# Tuning a nanobody against acyl carrier protein

The target is acyl carrier protein: MTGTDGATTGALQDALAEVLNKDLPDLTPTTRLFGDLGLDSTSVIELLMALEDRLGLVIDPDELTPEAFETVGALTGYLDACRPGHEPAR

The starting nanobody is: QVQLQESGGGLVQPGGSLRLSCAASGFTSDDYYDNWVRQAPGEGREWVSSISYDSGSTYYADSVKGRFTIARDNVKNTLYLLMDSLKSDDTAVYYCARLDLDALRENGRFVSWGQGTQVTVSS

The site centres on the target helix carrying S41, T42, V44, I45, E46, M49 and E52, plus a stretch running from I59 to F69. The nanobody's framework residues V37, R45, W47 and W113 gather around target M49, while its CDR3 loop reaches across to target D62 and P66. Numbering is sequential along each chain and follows no antibody scheme.

All structures and binding effects here are predictions from computer-modelled interfaces, not measurements. Each design makes one or more swaps in the current lead, the best nanobody so far.

## 1. L99Y, A103W, N107M and F110N: good idea or bad idea for binding?

Bad idea; predicted binding drops. In the starting nanobody, L99 rests against target S41 and V44, and F110 nestles among target L64, T65, P66 and F69. The variant has no reliable placement. Trading that ring for a small, polar asparagine could be costly, but no swap can be singled out.

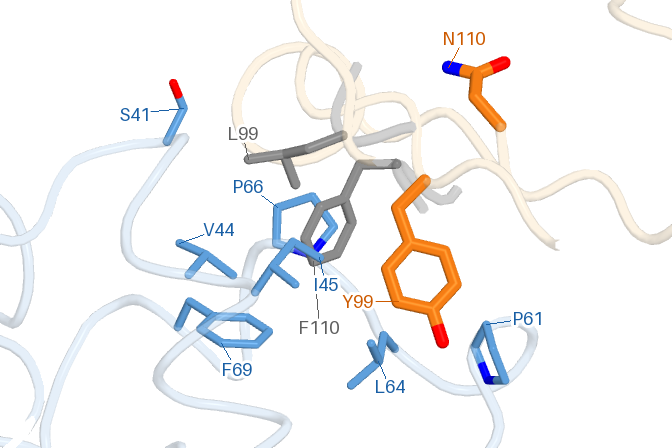
L99Y and F110N, with old side chains in gray, new ones in orange, and target residues including S41, V44, L64 and F69 in blue. In every panel, a dashed line is a polar contact in that particular model; the text counts only contacts that most of the models share.

## 2. Is the N35M, L104F, N107M, F110T variant a weaker or stronger partner?

Weaker, the prediction says. Binder N35 originally touches target I45, and binder L104 lies against target F34 and P66. Both change along with the F110 ring, and the resulting pose is too uncertain to show which matters.

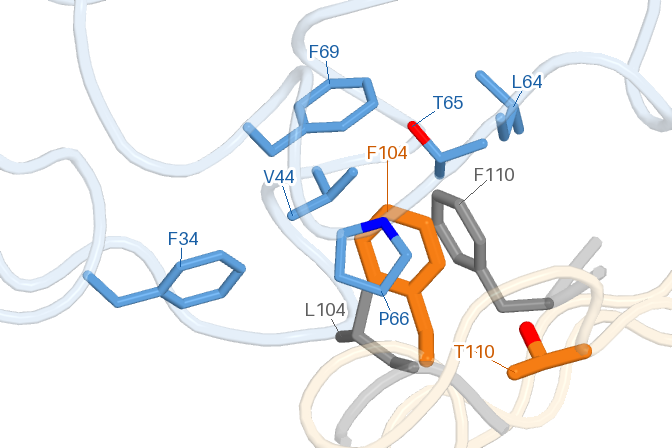
L104F and F110T, with target F34, V44, L64, T65, P66 and F69.

## 3. Does V111D favour binding or disfavour it?

It disfavours predicted binding. Binder V111 sits against the nonpolar target residues I45 and P61, and with aspartate there, no dependable pose emerges. Burying a charge in such a greasy spot probably costs too much.

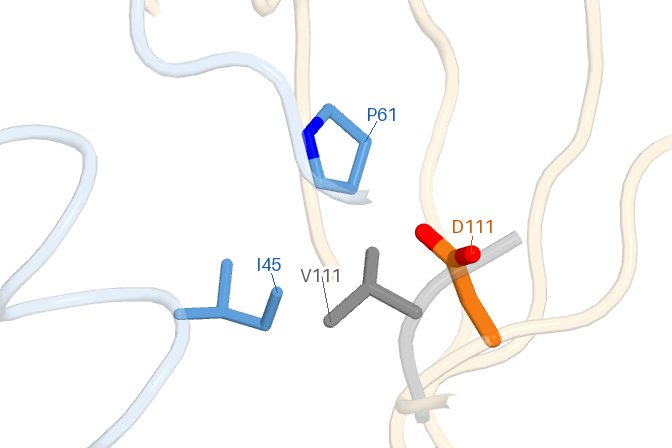
V111D beside target I45 and P61.

## 4. Are Y33L, N35W, L104M and R109K a good move or a bad one?

A bad one; modelled affinity falls. In the current lead, Y33 covers target S41 and T42, and R109 forms a salt bridge with target D62. Lysine keeps the charge with less reach, and tryptophan might crowd target I45, but without a settled pose these are guesses.

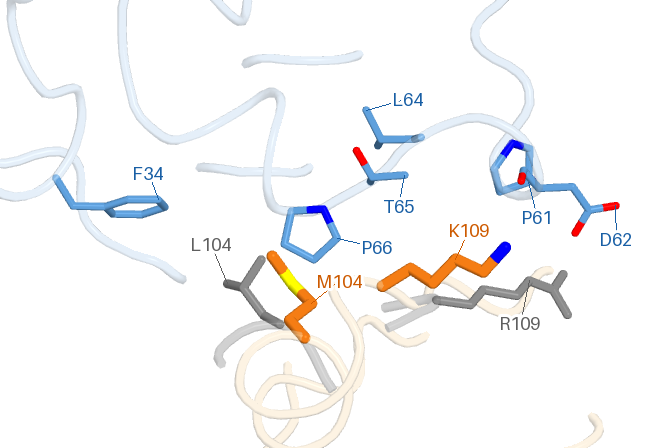
L104M and R109K laid onto the earlier pose, near target F34, D62 and P66.

## 5. Do N35T, G108F, R109D and F110L make a weaker or stronger partner?

A weaker one is expected, and its placement is unclear. Aspartate at binder position 109 could repel target D62, which arginine attracts. The loop also loses a flexible glycine and the F110 ring, so the blame may be shared.

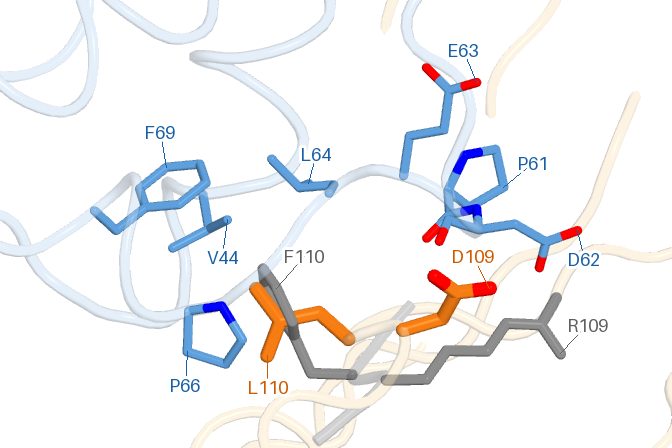
F110L and R109D laid onto the earlier pose, near target D62, E63, L64 and F69.

## 6. Do N35M and F110S help binding or hinder it?

They hinder it in the model, leaving no trustworthy pose. Serine seems too small and polar to replace phenylalanine against target L64, P66 and F69, though N35M may contribute. The starting nanobody remains the current lead.

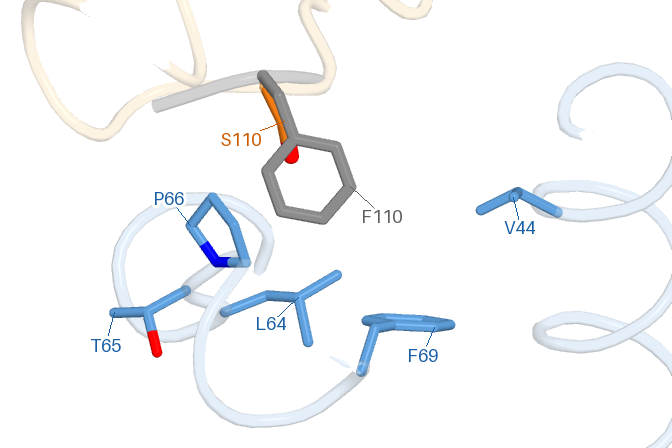
F110S laid onto the earlier pose, among target V44, L64, T65, P66 and F69.

## 7. L104Y: good idea or bad idea?

Good idea; predicted affinity rises sharply. Leucine touches target F34 and P66, whereas tyrosine lies against target T65 and P66 and hydrogen-bonds to E67. Binder L101 also moves its contact from target S41 to P66.

Aromatic rings often sit well against proline, and tyrosine adds a polar tip, which may explain the gain. L104Y joins the current lead.

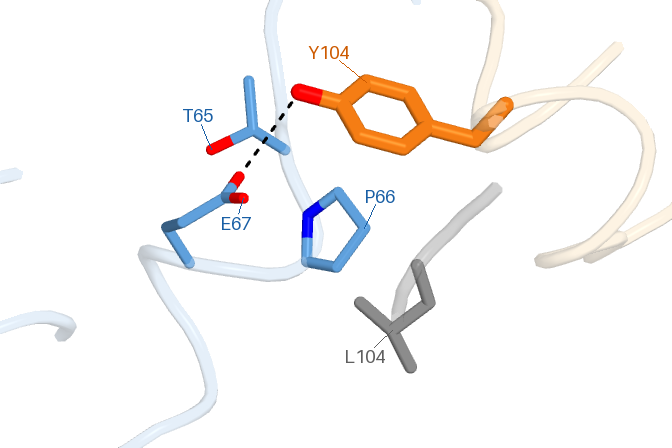
L104Y with the old binder laid onto the new pose, beside target T65, P66 and E67.

## 8. Is the V111P variant a weaker or stronger partner?

Much weaker, by prediction. Valine touches target I45 in the current lead, while the proline variant cannot be placed with confidence. Proline is nonpolar too, so the likely trouble is its constrained backbone and missing amide hydrogen.

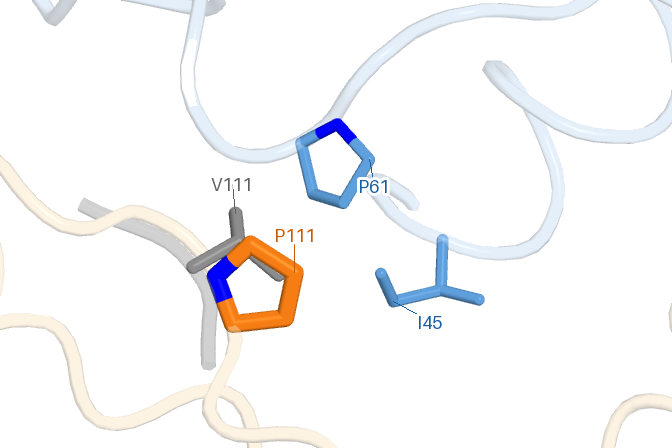
V111P next to target I45 and P61.

## 9. Does Y104H favour binding or disfavour it?

It strongly disfavours computed binding. Histidine loses tyrosine's contacts with target T65, P66 and E67 and finds no lasting replacement. Binder R45 also loses its hydrogen bond to the target I59 backbone, and new contacts with target S41 and V44 do not compensate. A smaller, more polar ring apparently cannot do tyrosine's job.

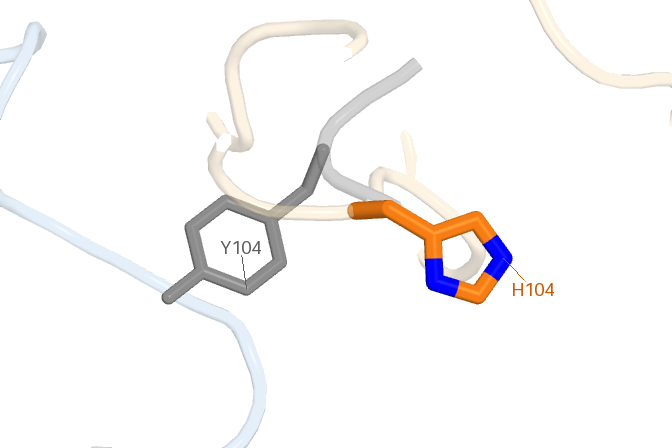
Y104H with the old binder laid onto the new pose, and no target residue near enough to draw.

## 10. Is Y33I a good move or a bad one?

A good one; predicted binding improves. Isoleucine meets target S41 and T42 just as tyrosine does, and binder L99 regains target S41. Meanwhile, binder L101 leaves target P66, and binder Y104 loses its hydrogen bond to target E67, so that bond looks dispensable.

The smaller side chain may fit the helix better, though the contacts do not settle it. Y33I is carried forward.

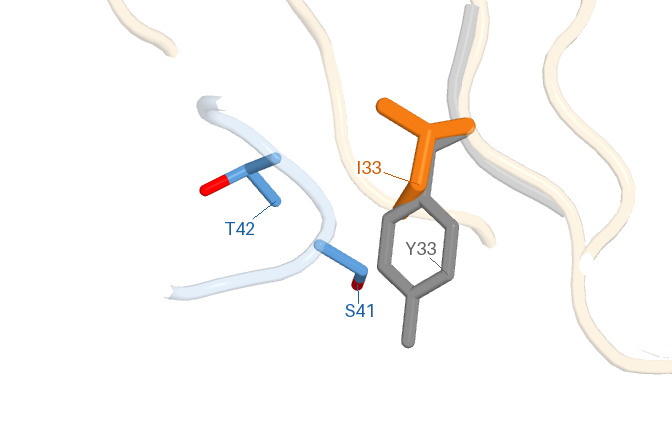
Y33I beside target S41 and T42.

## 11. Does R109Q make a weaker or stronger partner?

A far weaker one in the model, with no clear pose. Neutral glutamine cannot reproduce arginine's salt bridge to target D62. Because this swap comes alone, it is good evidence that the charge pairing matters.

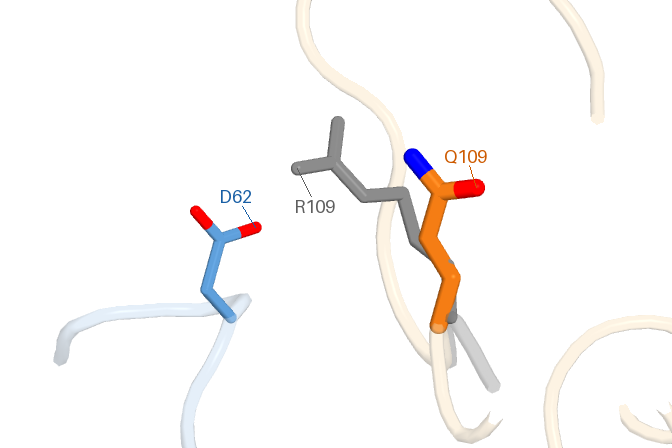
R109Q laid onto the earlier pose, next to target D62.

## 12. Does F110E help binding or hinder it?

It is predicted to hinder it severely, and the pose becomes uncertain. Phenylalanine lies against target L64, T65, P66 and F69, a largely nonpolar patch that probably suits a carboxylate poorly. That fits the earlier designs that remove this ring, without proving why they fall short.

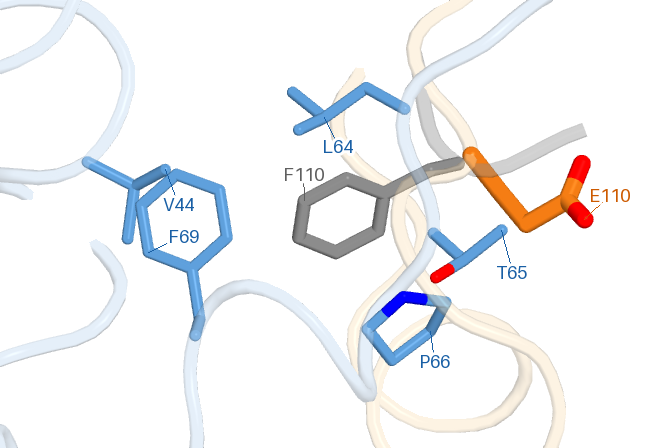
F110E laid onto the earlier pose, among target V44, L64, T65, P66 and F69.

## 13. I33P, N35G, Y59F and Y104N: good idea or bad idea?

Bad idea; expected affinity plunges, and no convincing pose remains. The replaced residues touch target S41, T42, I45 and P66. Proline and glycine might reshape the binder's CDR1, and asparagine lacks tyrosine's ring, but their effects cannot be separated.

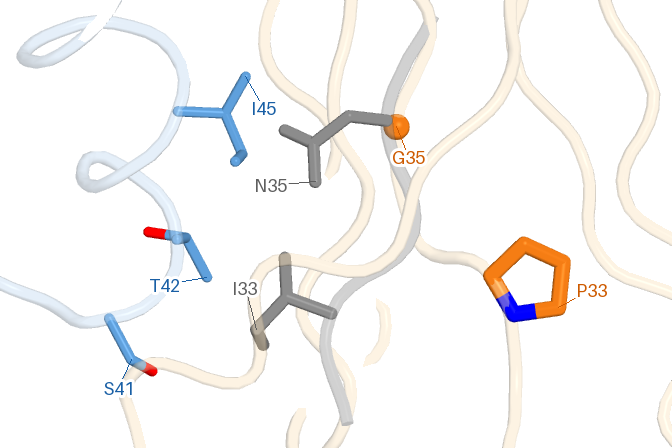
I33P and N35G laid onto the earlier pose, by target S41, T42 and I45.

## 14. Is the Y59Q, L99D variant a weaker or stronger partner?

Much weaker, as computed. Binder position 59 gives up target T42 and only grazes E46. At binder position 99, leucine touches target S41 and V44, while aspartate keeps V44 and hydrogen-bonds to its backbone.

The pose shifts: binder I33 and N35 pick up target S43, but binder S50 loses its hydrogen bond to the target T42 backbone, and binder F110 loses target T65. The new hydrogen bonds seem not to repay the disruption.

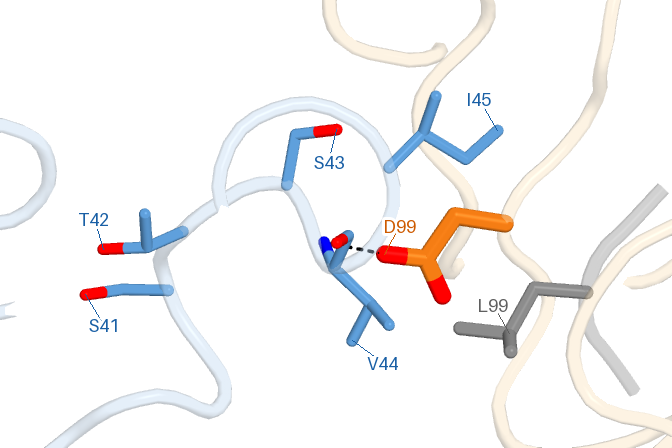
L99D alongside target S41, T42, S43, V44 and I45.

## 15. Do N107G and G108K favour binding or disfavour it?

They favour it, the model suggests. Neither old residue holds a steady contact, and the new ones only brush target P66. Elsewhere, binder Y104 gains target F34, and binder V111 regains target P61.

The lysine shows no salt bridge, so the benefit may be indirect, with the relocated glycine letting CDR3 settle more closely. Both swaps enter the current lead.

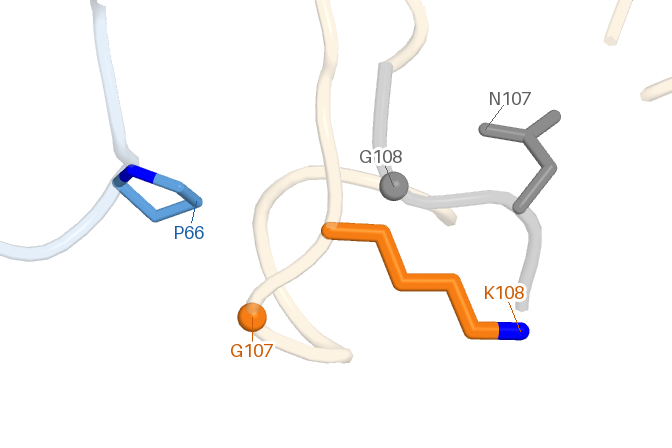
N107G and G108K near target P66.

## 16. Are D30S, Y32I, Y59D and V111L a good move or a bad one?

A good one; predicted affinity rises. Binder positions 30 and 32 make no steady target contact before or after. Binder L111 trades valine's packing against target I45 and P61 for lighter touches on I45, L48, P61 and L64, and binder Y104 gains a hydrogen bond to the target F69 backbone.

Oddly, Y59D gives up target T42 and puts a negative charge near target E46. The contacts do not fully explain the gain, and no single swap earns the credit. All four are kept.

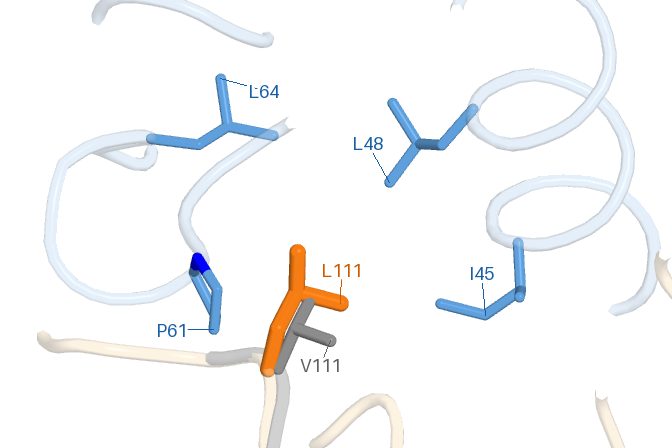
V111L among target I45, L48, P61 and L64.

## The resulting nanobody

Design 16 is the best overall, with far better predicted binding than the start. It carries D30S, Y32I, Y33I, Y59D, L104Y, N107G, G108K and V111L.

Its sequence is: QVQLQESGGGLVQPGGSLRLSCAASGFTSSDIIDNWVRQAPGEGREWVSSISYDSGSTDYADSVKGRFTIARDNVKNTLYLLMDSLKSDDTAVYYCARLDLDAYREGKRFLSWGQGTQVTVSS

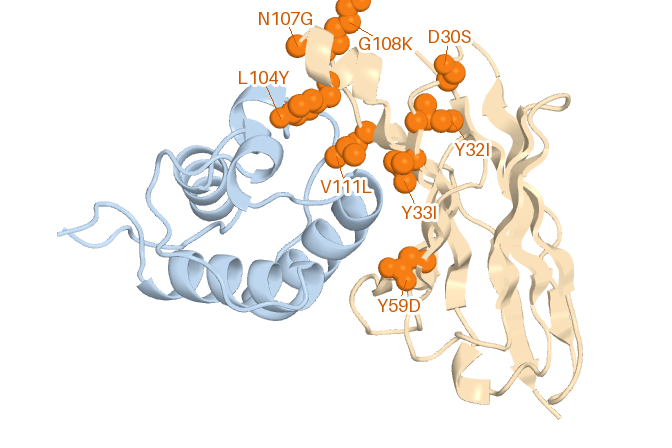
The whole final complex, with the target in pale blue, the binder in pale orange, and side chains that differ from the start as orange spheres.

## What this target wants from a binder

In the binder's CDR3, the predictions favour tyrosine at 104 against target F34, P66 and F69, arginine at 109 paired with target D62, and phenylalanine at 110 on the patch around target L64 and F69. Binder position 111 accommodates valine or leucine.

Along the target helix, they prefer isoleucine to tyrosine at binder position 33, with binder L99 and L101 supplying nonpolar contact nearby. Binder V37, R45, W47 and W113 surround target M49, and R45 also pairs with target E52, though no swap tests these framework residues.

The predictions argue against acidic residues at binder positions 110 and 111, proline at 111, histidine at 104 and losing the charge at 109. Replacing binder N35 or L99 also looks risky, although that evidence comes only from combined swaps.